# Tuning a minibinder against a Nocardia oxidoreductase

The binder covered a patch of strands, loops and short helical stretches where hydrophobic side chains lay beside lysines and arginines. That surface belonged to a nitroreductase family deazaflavin-dependent oxidoreductase from Nocardia. Every structure and outcome here came from computation, with nothing measured.

Target sequence: MSTGYETPGFGASAVLMALRLPTGLGRTVGELRYTARNSGRHIAFPVMFVKAGDRVIIRVGKSATKVWWRNFRSPHPASIRVGGHWLSGPARTVWPGTVEFEEAHALYERAHPRFPVFPEDPYVVIDAEPGSA

Starting 84-residue minibinder: MPLTNEEKVARQRRLERRARRRARRLRRRLGGRVSPSQIVLAAMLRLHASLRLPDDRALVRSMAVEFLRGDGPDSAAAAALIAA

Each variant was built on and compared with the best design so far, called the reference. Mutations always refer to the binder.

## Contacts along the binder's helices

The first variant combined Asn5 to Thr with Val65 to Ala. Asn5, in helix 1, had hydrogen-bonded to the target's Val117 backbone, while Val65, in helix 3, lay against target Val29, Pro46, Val47 and Met48. The modelled interface deteriorated. No reliable placement emerged, and either mutation could have been responsible.

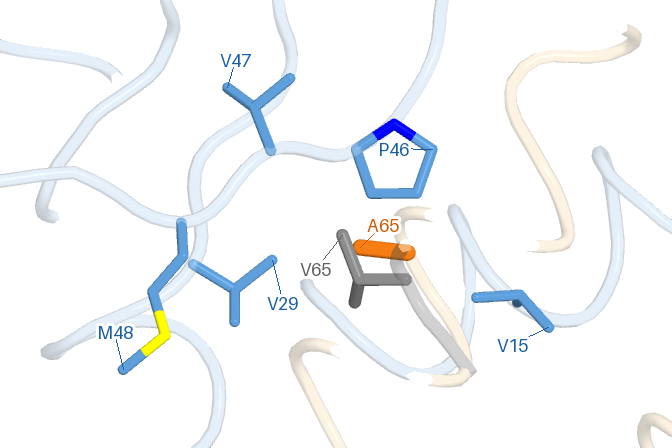
Binder Val65 to Ala near target Val29, Pro46, Val47 and Met48, with the old side chain gray, the new one orange and target residues blue. These views use one predicted model apiece and draw its polar contacts as dashes; the description keeps to bonds found in a majority of the models.

Asn5 to Leu changed only the residue bonded to target Val117. It underperformed in silico, with no dependable binding geometry. Leucine's side chain cannot hydrogen-bond, so losing that link was a plausible cause.

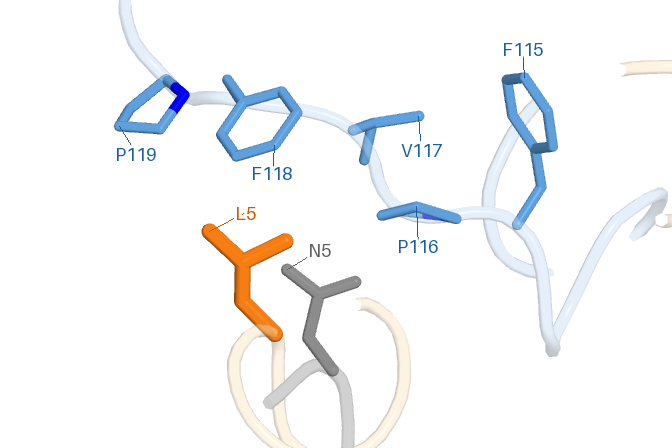
Binder Asn5 to Leu beside target Pro116, Val117 and Phe118.

Gln12 to Pro came with Leu41 to Ser. Gln12 had rested on target Pro116, and Leu41, in helix 2, on target Gly11. The result was a predicted loss, and the placement was uncertain. Proline may have disrupted helix 1, or serine may have given up useful hydrophobic contact.

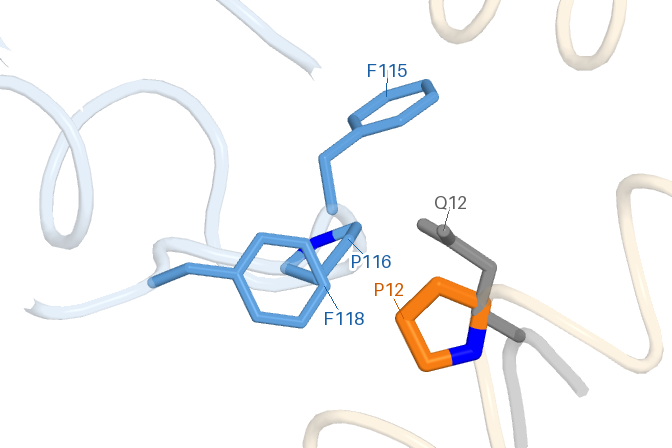
Binder Gln12 to Pro near target Phe115, Pro116 and Phe118.

Asp71 to Glu lengthened a loop residue that touched target Val67 and Trp68 and hydrogen-bonded to the latter's backbone. This was computed to be unfavorable, without a trustworthy pose. Since the charge was unchanged, the extra reach may have spoiled the hydrogen-bond geometry.

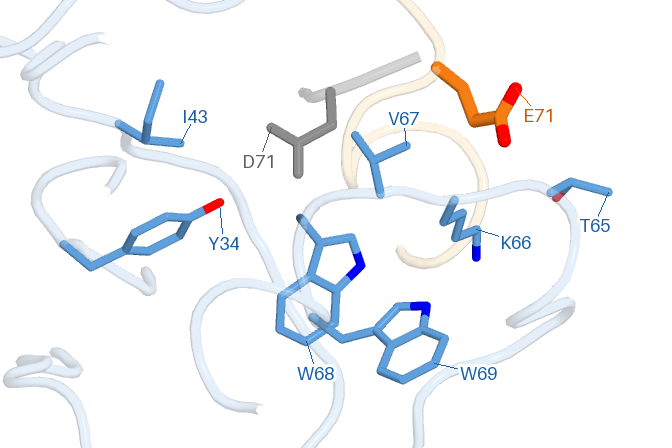
Binder Asp71 to Glu, laid onto the earlier design's pose, near target Val67 and Trp68.

## Helix 3 and the target loop around Phe115

Ala58 to Asn was paired with Pro73 to Gly. Ala58 had touched target Phe115, whereas Pro73, in a loop, had no consistent partner. The variant outperformed the reference in silico and replaced it. Asn58 kept the Phe115 contact and hydrogen-bonded to target His112, while Gly73 stayed unengaged. Binder Arg61 also reached target Val29, and binder Arg11 lost its bond to the target's Arg114 backbone. The new hydrogen bond or a freer loop could have helped, but neither was isolated.

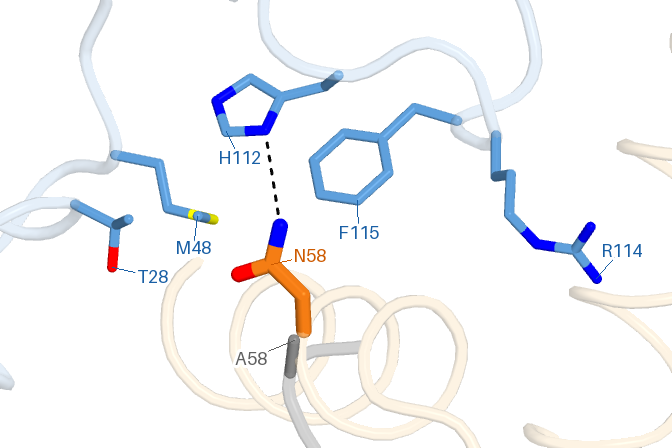
Binder Ala58 to Asn beside target His112, Arg114 and Phe115.

Val65 to Ala was then tried alone, trimming the side chain that met target Val29, Val47 and Met48. A large predicted loss followed, and the binder found no convincing position. Alanine was probably too small to fill this hydrophobic site.

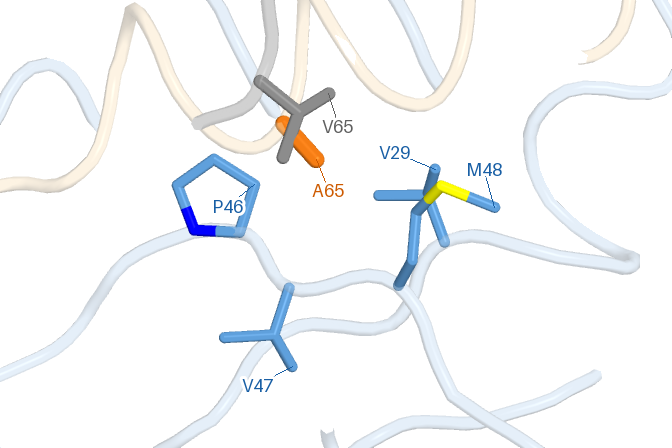
Binder Val65 to Ala facing target Val29, Pro46, Val47 and Met48.

Asn5 to Asp accompanied Asp56 to Ala. Asn5 had both touched and hydrogen-bonded to target Val117; Asp56, in helix 3, had no lasting contact. The variant was expected to be a much weaker binder and could not be placed reliably. Aspartate lacks asparagine's hydrogen-bond donor, which may have mattered, though Ala56 could also have contributed.

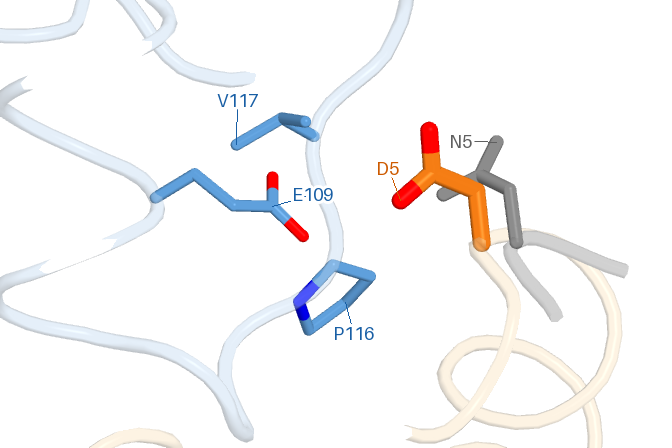
Binder Asn5 to Asp near target Glu109, Pro116 and Val117.

Leu59 to Tyr altered another neighbor of target Phe115. The modelled interface deteriorated sharply, leaving the pose unresolved. A bulky, hydroxyl-bearing ring perhaps could not fit where leucine had.

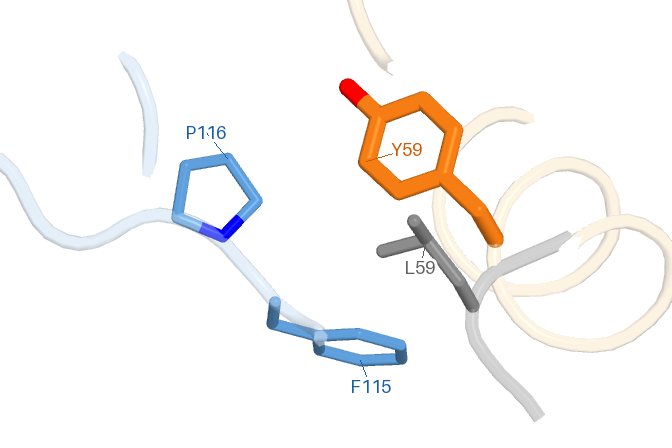
Binder Leu59 to Tyr next to target Phe115 and Pro116.

## The loop after helix 3 and other polar or peripheral contacts

Arg69 to Gly removed a loop side chain that lay against target Phe45. This was computed to be favorable and was carried forward. Gly69 only grazed target Phe45, Pro46, Lys66 and Trp68, while binder Asp71 regained its bond to the Trp68 backbone. Arg69 had been close to target Lys66 in the starting design, so relief of charge repulsion was a likely explanation.

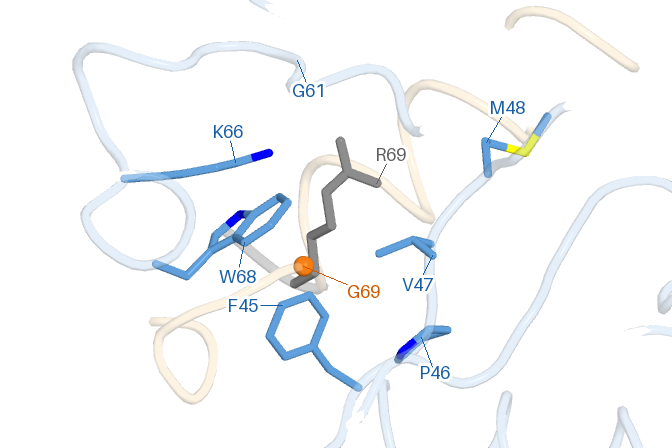
Binder Arg69 to Gly near target Phe45, Lys66 and Trp68.

Leu41 to Arg put a charge on the helix 2 residue touching target Gly11. It underperformed badly in silico. Arg41 found no steady partner and the binder shifted, separating its Leu3 from target Arg114 and breaking its Asn58 bond to target His112. Glycine offered nothing to pair with the charge, which may explain why leucine suited the spot better.

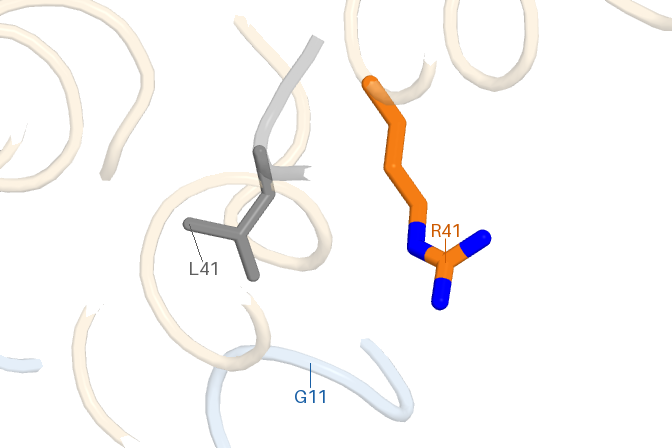
Binder Leu41 to Arg opposite target Gly11.

Gly69 to Glu introduced an acid where glycine had merely brushed target Phe45, Pro46, Lys66 and Trp68. The modelled interface improved, making this the reference. Glu69 nestled against Phe45, Lys66 and Trp68, formed a salt bridge with Lys66, and hydrogen-bonded to Trp68 and the target's Gly61 backbone. The pose moved, costing binder Asn58 its bond to target His112 and binder Asp71 its hold on target Val67. The progression from positive to neutral to negative suggested that charge complementarity outweighed those losses.

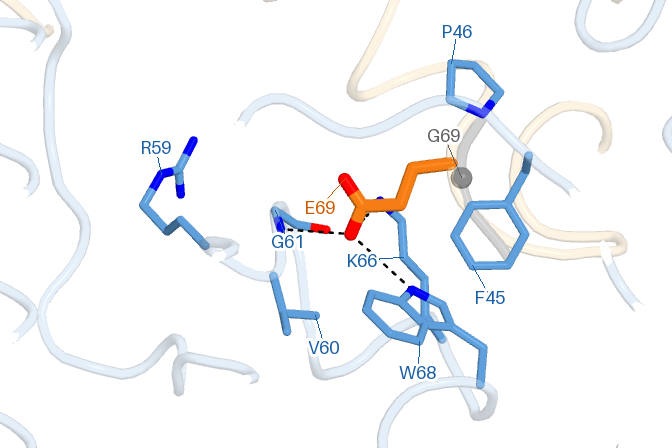
Binder Gly69 to Glu among target Phe45, Gly61, Lys66 and Trp68.

Asp55 to Glu extended the helix 3 acid that formed a salt bridge with target Arg114. The computed outcome was essentially unchanged, so Asp55 stayed. Glu55 still touched Arg114 but lost the bridge, and in the shifted pose binder Glu66 lost its own with target Arg59. Those bridges were apparently dispensable here.

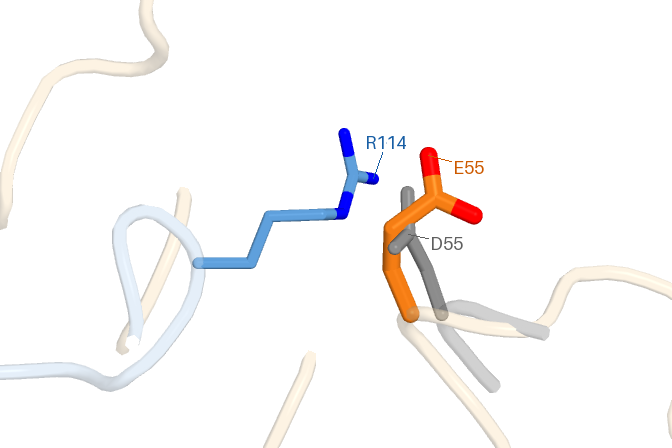
Binder Asp55 to Glu beside target Arg114.

Glu69 to Tyr came with Gly70 to Met. Glu69 had held the polar network with target Gly61, Lys66 and Trp68, while Gly70 skimmed target Phe45 and Trp68. The pair was computed to be strongly unfavorable. Tyr69 still lay against Phe45, Lys66 and Trp68 but made none of the polar bonds, and Met70 just reached target Lys62. The binder shifted, and its Asp55 and Glu66 lost salt bridges to target Arg114 and Arg59. Removing the acid was a likely cause, although replacing the flexible glycine may also have hurt.

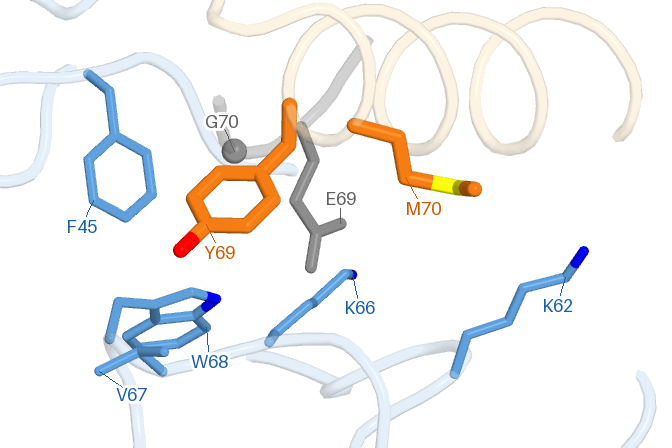
Binder Glu69 to Tyr and Gly70 to Met near target Phe45, Lys62, Lys66 and Trp68, with the old binder laid onto the new pose.

## Helices 1 and 3 against the target's loops

Val9 to Ile was combined with Asn58 to Ala. Val9 had sat against target Pro116 and Phe118, and Asn58 by now hardly reached target Phe115. This gave a predicted gain, and both mutations were kept. Ile9 retained valine's partners, Ala58 settled against Phe115, and in the adjusted pose binder Glu69 took over the salt bridge to target Arg59 from binder Glu66. Better hydrophobic fit at either site was plausible, but the credit could not be divided.

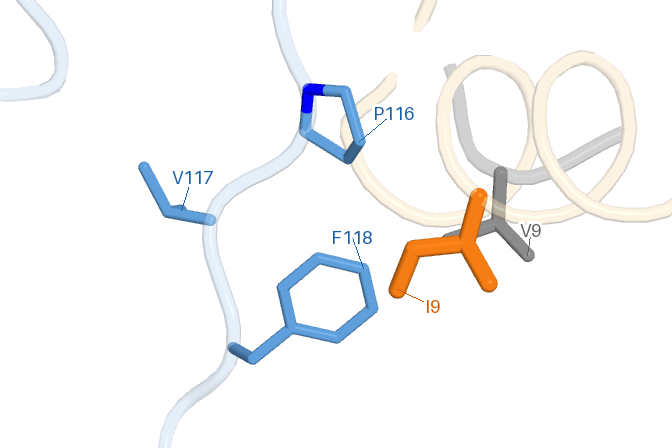
Binder Val9 to Ile beside target Pro116, Val117 and Phe118.

Asn5 to Met and Ile9 to Arg changed the residues bonded to target Val117 and resting on target Pro116 and Phe118, respectively. The variant was expected to be a weaker binder. Met5 touched Pro116 and Val117 without a hydrogen bond, while Arg9 kept isoleucine's partners and bonded to the Val117 backbone itself. Binder Lys8 lost contact with target Phe115, and binder Glu69 its bridge to target Arg59. The substitute hydrogen bond apparently did not compensate for these changes.

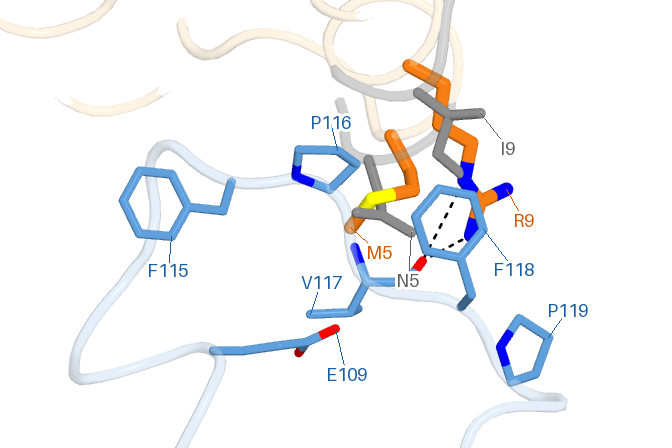
Binder Asn5 to Met and Ile9 to Arg along target Pro116, Val117 and Phe118.

Asn5 to Tyr went with Arg61 to Ile. Asn5 had bonded to target Val117, and Arg61 had leaned on target Leu25. The predicted loss was large. Ile61 kept the Leu25 contact, but Tyr5 only skimmed target Pro116 through Pro119. Binder Glu66 traded its salt bridge with target Lys62 for one with target Arg59, which binder Glu69 lost. The missing Asn5 hydrogen bond fit the earlier pattern, though Ile61 could not be cleared.

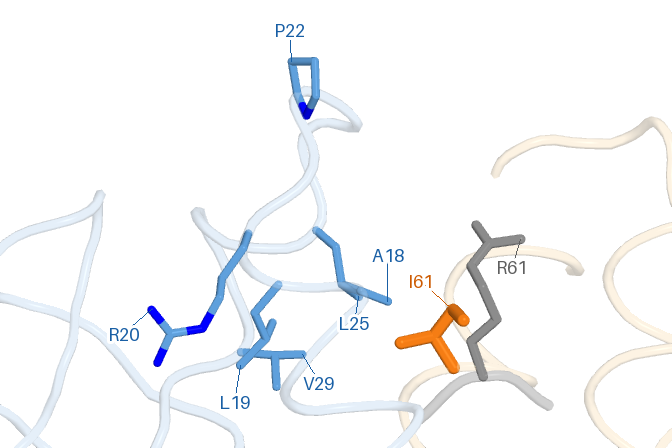
Binder Arg61 to Ile near target Pro22, Leu25 and Val29.

## What this target wanted from a binder

The best design came from the variant with Val9 to Ile and Asn58 to Ala, and it far outperformed the start in silico. Its net mutations were Val9 to Ile, Arg69 to Glu and Pro73 to Gly.

Final sequence: MPLTNEEKIARQRRLERRARRRARRLRRRLGGRVSPSQIVLAAMLRLHASLRLPDDRALVRSMAVEFLEGDGGDSAAAAALIAA

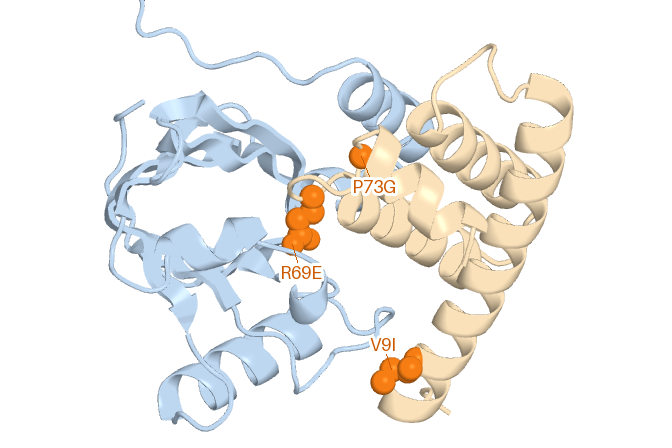
The final complex, with the target pale blue, the binder pale orange and side chains that differ from the start as orange spheres.

The predictions favored hydrophobic side chains of moderate size: binder Val65 against target Val29 and Pro46 through Met48, and binder Leu59 against target Phe115. Binder Ile9 on target Pro116 and Phe118, and binder Ala58 on Phe115, were supported only as a pair. They also favored binder Asn5 bonding to the target's Val117 backbone, and glutamate at binder position 69 facing target Arg59, Lys66 and Trp68.

Binder position 55 tolerated either acid. The choices to avoid, by these predictions, were arginine at binder positions 41 and 69, alanine at 65, tyrosine at 59, glutamate at 71 in the starting loop, and giving up Asn5, since every variant that replaced it underperformed.